Student: Which surface of the target, a RAMA domain-containing protein from Chitinophagaceae, does this nanobody cover?
Target sequence: MSLSANTLKKTSITLKMLIDVGLLHAGQEIFCENPSIKGVINLDGSITVNVDGKDCHFEYLSGAARHIEKRSLNGWLYWHTSIEGEKFCIGSFRDQYLLNEKKPL
Starting nanobody: QVQLQESGGGLVQPGGSLRLSCAASGSDISNIYMGWYRQAPGKQRELVAAISVVGYTSYADSVKGRFTISRDNAKNTVYLQMNSLKPEDTAVYYCTAIDLFRSKKYWGQGTQVTVSS

Here is the predicted structure of the unmutated complex.
Amino acid sequence: MSLSANTLKKTSITLKMLIDVGLLHAGQEIFCENPSIKGVINLDGSITVNVDGKDCHFEYLSGAARHIEKRSLNGWLYWHTSIEGEKFCIGSFRDQYLLNEKKPL
Amino acid sequence: QVQLQESGGGLVQPGGSLRLSCAASGSDISNIYMGWYRQAPGKQRELVAAISVVGYTSYADSVKGRFTISRDNAKNTVYLQMNSLKPEDTAVYYCTAIDLFRSKKYWGQGTQVTVSS
Repeated sequence: MSLSANTLKKTSITLKMLIDVGLLHAGQEIFCENPSIKGVINLDGSITVNVDGKDCHFEYLSGAARHIEKRSLNGWLYWHTSIEGEKFCIGSFRDQYLLNEKKPL
Repeated sequence: QVQLQESGGGLVQPGGSLRLSCAASGSDISNIYMGWYRQAPGKQRELVAAISVVGYTSYADSVKGRFTISRDNAKNTVYLQMNSLKPEDTAVYYCTAIDLFRSKKYWGQGTQVTVSS
């Protein structure tokens, strides 16, 4: 690796970035299963999740997942959304974003 | 707008193989989530196989180990290789495409697969 030791990759993709390019949108419903919990993505890329009838605010997908599961886990894989009945983990949208950056016009 | 055309269906004996093809037009499938659904008479349409834009695949439990989805982005085509076919696999098979930017799902016309002696 010829770069400096503090090499910054485009691995810190945020939900805000996905909203900005139109892959996700404010109000996008998200959910997990076992337990079945629903939430929404906010305009600023934060998440509001309904836990036991109470709306809880989180800055990141992984923070919301940790709140529910009481352990660290990958929020991009934990949370899902649905498009016309087909389930996608939110990481699918990050994959799409990264793929588009590799294919300049 | 994506248009999808399936081919490769037909009649096959139990234990046989078929390869379904789905030719896409109107968009480059390299950026599109692709899949196959099937619907048997009197049953609900079910997802059979899917392939992500980065090549991750998933399968229904009933076909896992027997069916393989693949894509050839250069030919703008998705395939479903179906091996060890059973009468229960008899259905109309539909190719699907999901455009994550538009949150839209597109369907082909369907191709009939019949597994019978």

Tutor: It covers a patch formed by the target's strand residues I83, E86 and F88, a helix that includes S92 to L99, and loops around L23 and K103. Numbering is sequential along each chain, with no antibody scheme. No binder here has been made or tested, so all structures and binding effects are predictions.

Student: Each step mutates the baseline, the best nanobody so far. What does Y33L in CDR1 do?

Tutor: Predicted affinity falls sharply. Y33 rests against the target's F88, and with leucine the complex cannot be placed reliably. An aromatic partner for F88 may matter.

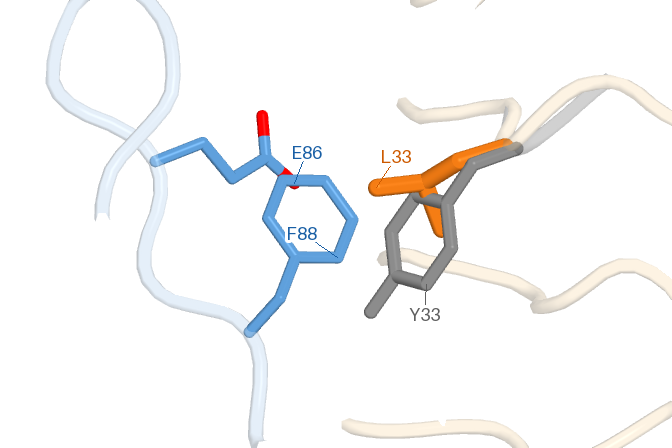
Y33L, overlaid on the earlier pose, near target E86 and F88, with the old side chain gray, the new one orange and target residues blue. Each close-up shows one of several predicted models, with close polar atoms joined by dashes; the text follows the consensus of the predictions, so the two can differ.

Student: And N31D, in the same loop?

Tutor: It is predicted to be tolerated, without gain. The backbone hydrogen bond to target Q96 persists and aspartate forms a salt bridge with target K103, but the binder's S30 loses its hydrogen bond to that lysine. The changes may cancel, and N31 stays.

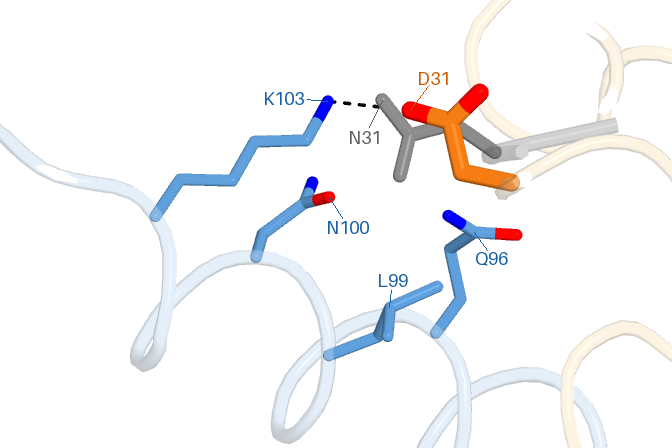
N31D with target Q96, L99, N100 and K103.

Student: What about V53F in CDR2?

Tutor: The modelled interface deteriorates. Valine sits against Q96 and L99 on the target helix, while phenylalanine leaves the binding mode uncertain. The ring may be too bulky there.

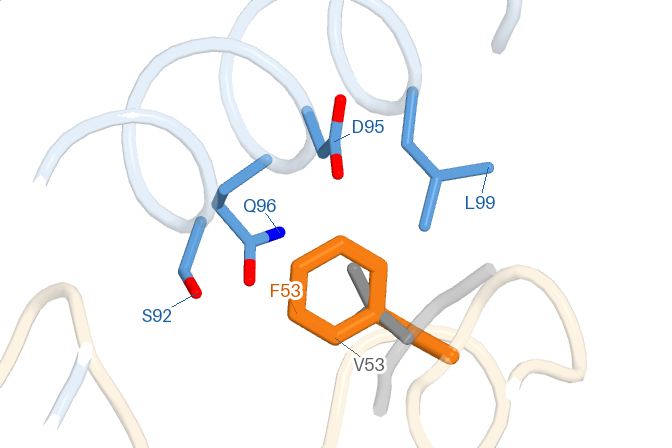
V53F with target S92, D95, Q96 and L99.

Student: How does S103M in CDR3 fare?

Tutor: It is computed to be unfavorable. Serine touches target I83, and methionine yields no dependable pose, so contacts cannot explain the loss.

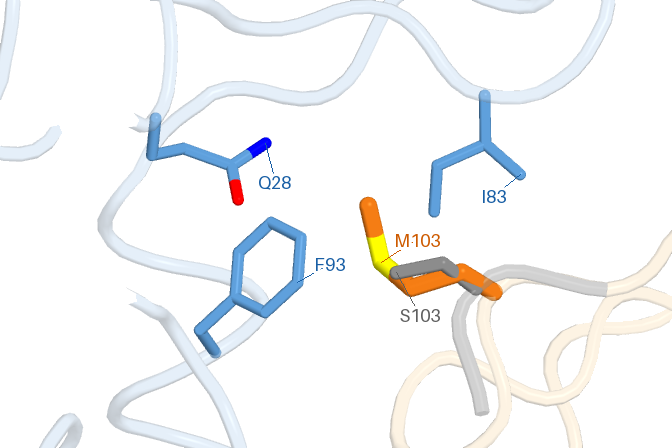
S103M with target Q28, I83 and F93.

Student: What happens with Y33A?

Tutor: It is predicted to be very damaging. Alanine removes the ring that meets target F88, and the pose again becomes uncertain. Neither aliphatic replacement stands in for tyrosine.

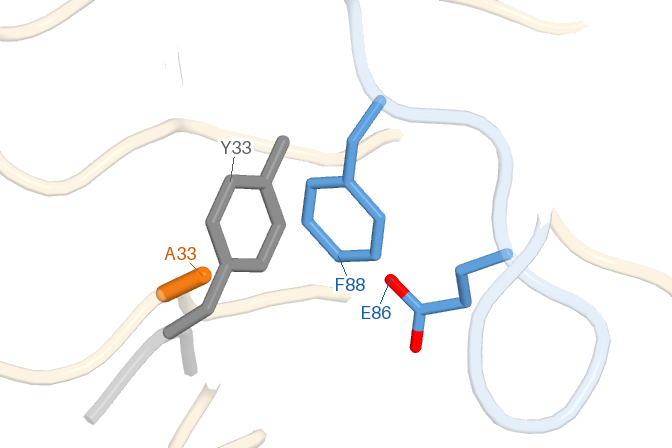
Y33A with target E86 and F88.

Student: And S103F?

Tutor: Predicted affinity falls. The ring reaches beyond target I83 to Q28 and F93, and the binder's L100 also gains contact with I83. Extra contact is apparently not enough, perhaps because phenylalanine cannot hydrogen-bond with the polar Q28.

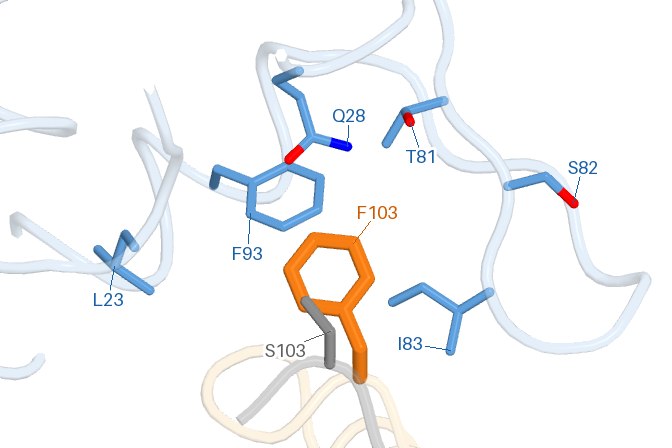
S103F with target L23, Q28, I83 and F93.

Student: What does L100Q do in CDR3?

Tutor: The modelled interface deteriorates badly. Leucine nestles against target F88, S92 and F93, while glutamine gives no trustworthy arrangement. A polar amide probably suits this largely aromatic patch poorly.

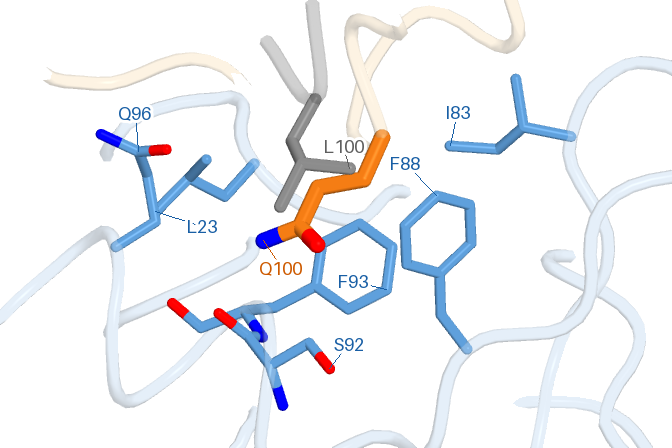
L100Q, overlaid on the earlier pose, with target F88, S92 and F93.

Student: And L100V?

Tutor: That is computed to be strongly unfavorable too, and the pose is unresolved. Valine is hydrophobic but shorter and branched near the backbone, so it may fail to reach the target's rings as leucine does.

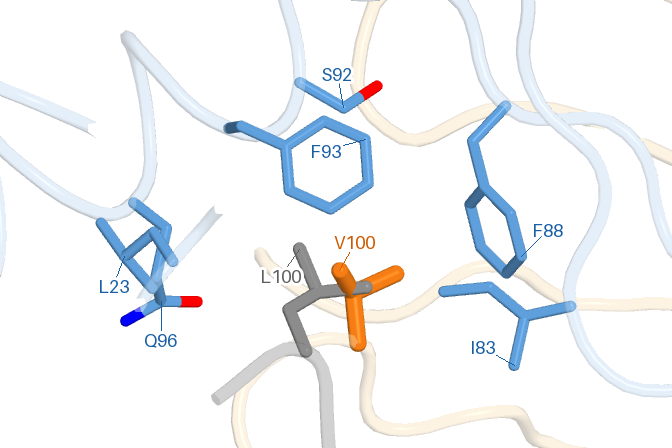
L100V with target F88, S92 and F93.

Student: How about S103Q?

Tutor: Predicted affinity rises, and this becomes the baseline. Glutamine keeps the contact with target I83, adds F93, and hydrogen-bonds to Q28 and the backbone of L23, although the binder's N31 loses its bond to target Q96. Length combined with a polar tip would explain why it outperforms serine, methionine and phenylalanine.

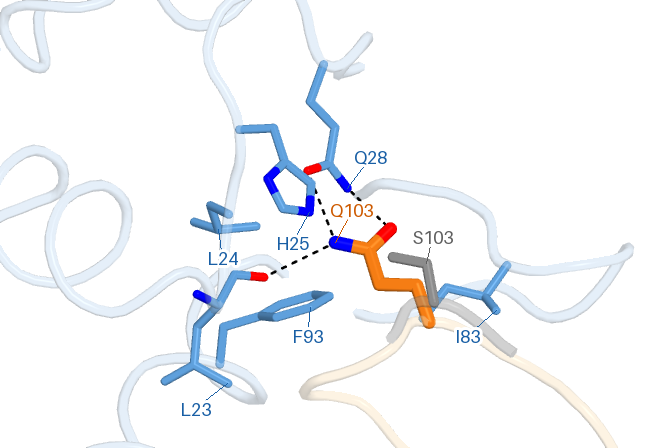
S103Q with target L23, Q28, I83 and F93.

Student: What follows from I98E in CDR3?

Tutor: It is predicted to be severely damaging. Isoleucine lies across target I83, E86 and F88, and glutamate leaves no convincing pose. It would put a negative charge beside E86 and against hydrophobic side chains, both likely costly.

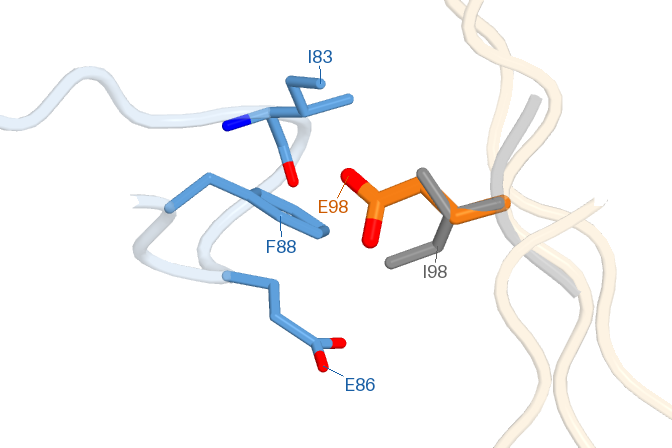
I98E, overlaid on the earlier pose, with target I83, E86 and F88.

Student: And V53I?

Tutor: The modelled interface is about as good as before. Isoleucine retains target Q96 and L99 and also touches D95. A little extra bulk seems to fit without helping, so valine remains.

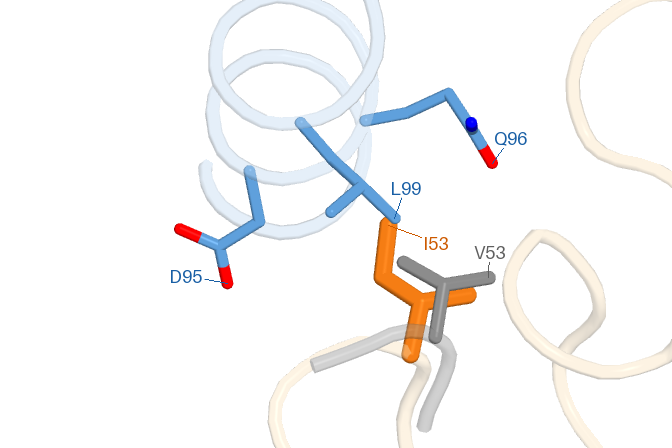
V53I with target D95, Q96 and L99.

Student: What does L100M bring?

Tutor: The modelled interface improves, and methionine is carried forward. It keeps target F88, S92 and F93 and extends to Q96, plausibly because it is long, flexible and still hydrophobic. Elsewhere, the binder's N31 regains its bond to target Q96 and its F101 meets target V21, while its Q103 loses touch with target F93.

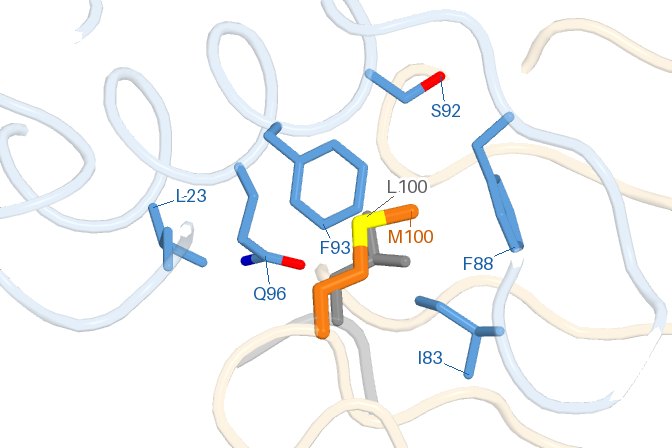
L100M with target F88, S92, F93 and Q96.

Student: What about Q103F on this baseline?

Tutor: Predicted affinity falls steeply. The ring contacts target Q28, I83 and F93 but cannot make glutamine's hydrogen bonds to Q28 and the L23 backbone, which suggests those bonds matter. The binder's F101 also shifts from target V21 to Q96, and M100 loses that Q96 contact.

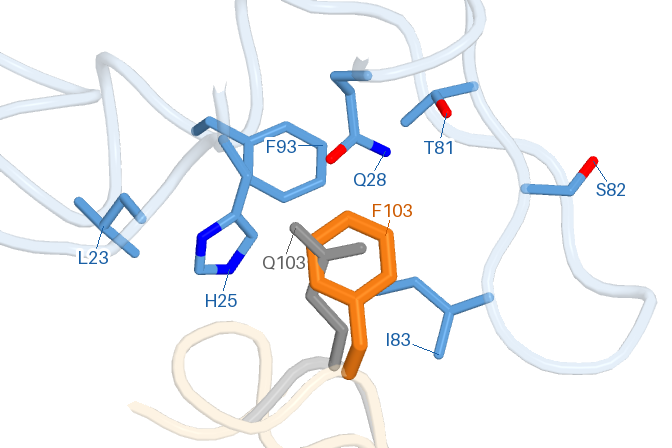
Q103F with target L23, Q28, I83 and F93.

Student: And F101W in CDR3?

Tutor: It is predicted to be tolerated, with no clear advantage, so it is not kept. Like phenylalanine, tryptophan touches target V21 and L23, but it trades target N100 for G22 and Q96. The binder's Q103 recovers target F93, while N31 loses a contact with target L99.

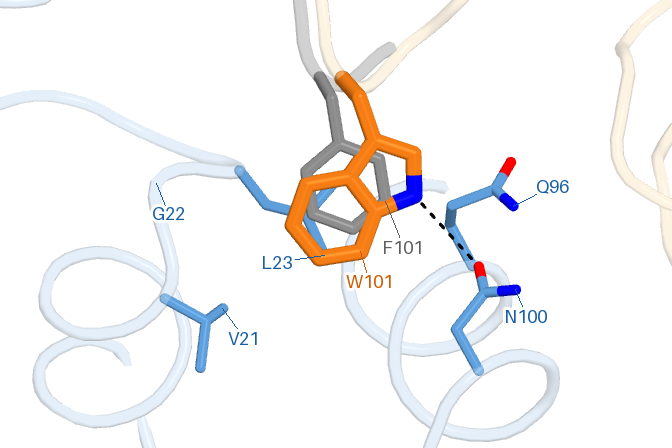
F101W with target V21, G22, L23, Q96 and N100.

Student: How does F101G compare?

Tutor: It is computed to be highly unfavorable. Phenylalanine covers target V21, L23 and N100, whereas glycine only grazes G22 and L23, and the binder's M100 loses target Q96. This site seems to need a substantial side chain, and glycine may also loosen the loop.

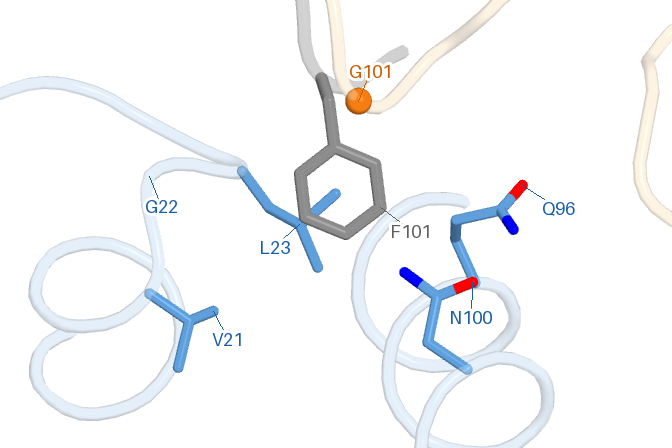
F101G with target V21, G22, L23 and N100.

Student: What is the effect of Y33H?

Tutor: It is predicted to be advantageous and joins the baseline. In the current complex, tyrosine hydrogen-bonds to target E86 and leans on both E86 and F88. Histidine keeps the bond and the F88 contact, consistent with a need for a polar aromatic ring, though the contacts do not show why it does better. The binder's Q103 regains target F93, and its F101 loses target V21.

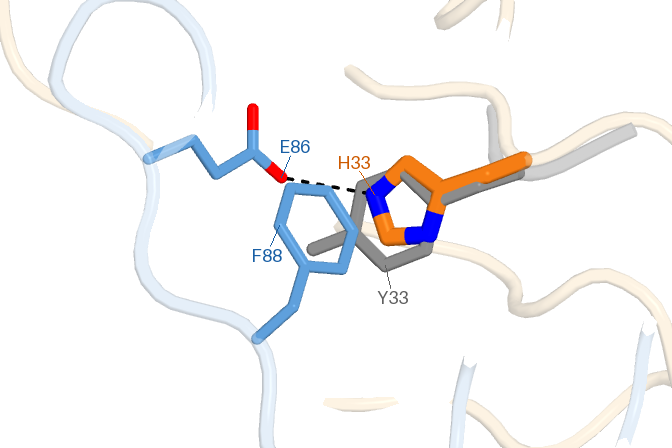
Y33H with target E86 and F88.

Student: And S27G in CDR1?

Tutor: Predicted affinity is essentially unchanged. Neither residue makes a persistent contact with the target in this comparison, so serine stays.

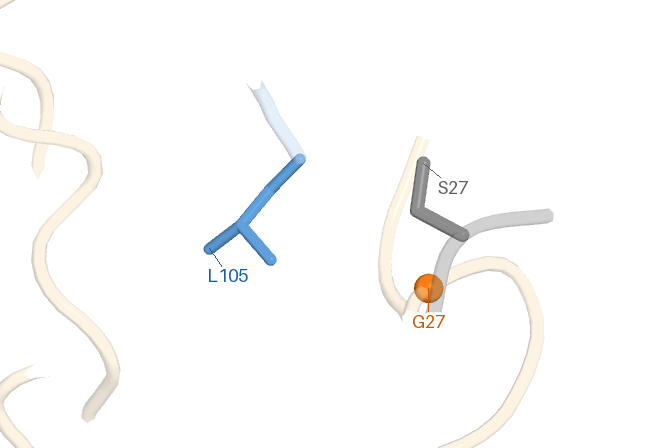
S27G with target L105.

Student: What does F101W do now that H33 is present?

Tutor: This time predicted affinity rises, and tryptophan is kept. Phenylalanine here touches only target L23, while the larger ring spreads over the target's V21, G22, L23, Q96, E101 and K102, and the residue hydrogen-bonds to the E101 backbone. The binder's K105 also settles against target E86. The same mutation was neutral before Y33H, so its value appears to depend on context.

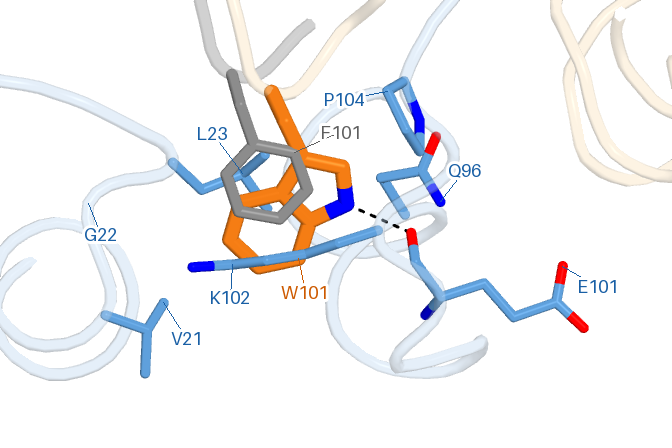
F101W with target V21, G22, L23, Q96, E101 and K102.

Student: And V54I in CDR2?

Tutor: The modelled interface holds level, and valine is retained. Isoleucine adds target L99 to the existing D95 contact, but the binder's K105 no longer presses against target E86.

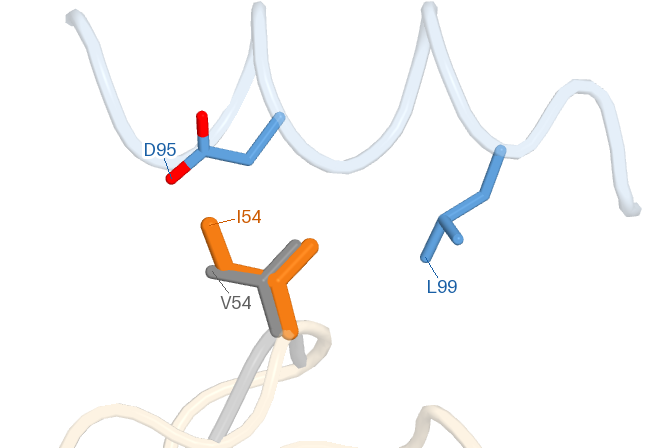
V54I with target D95 and L99.

Student: Which design is best overall?

Tutor: The one carrying Y33H+L100M+F101W+S103Q, which is predicted to bind far better than the start and has a confidently modelled interface.
Final nanobody: QVQLQESGGGLVQPGGSLRLSCAASGSDISNIHMGWYRQAPGKQRELVAAISVVGYTSYADSVKGRFTISRDNAKNTVYLQMNSLKPEDTAVYYCTAIDMWRQKKYWGQGTQVTVSS

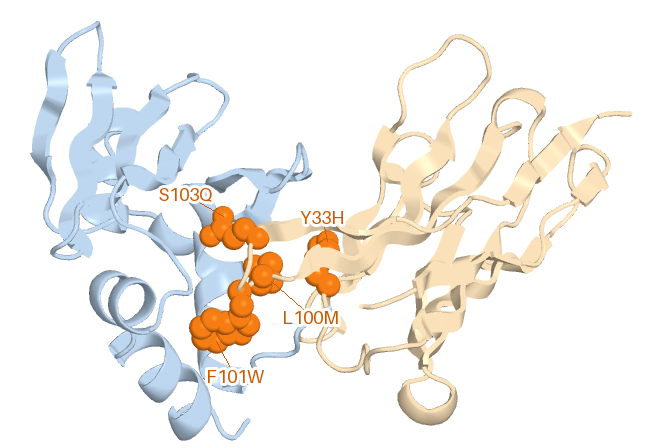
The final complex, with the target pale blue, the binder pale orange and side chains that differ from the start as orange spheres.

Student: So what does this target want from a binder?

Tutor: The predictions favor a hydrophobic core with well-placed polar partners around it. In CDR3, that means I98 against target I83 and F88, a long nonpolar side chain such as M100 against target F88 and F93, and a large aromatic at binder position 101, best tryptophan once H33 is present. Binder position 103 favors glutamine, which can hydrogen-bond to target Q28 and the L23 backbone.

In CDR1, position 33 favors a polar ring, preferably histidine, beside target F88 and E86. That glutamate also pairs with the binder's Y37 and K105, which were not varied. Valine or isoleucine serves at binder positions 53 and 54, along the target helix.

On the binder, the predictions argue against leucine or alanine at 33, phenylalanine at 53, glutamate at 98, glutamine or valine at 100, glycine at 101, and methionine or phenylalanine at 103. Added contacts count for little unless their chemistry suits the surface they meet.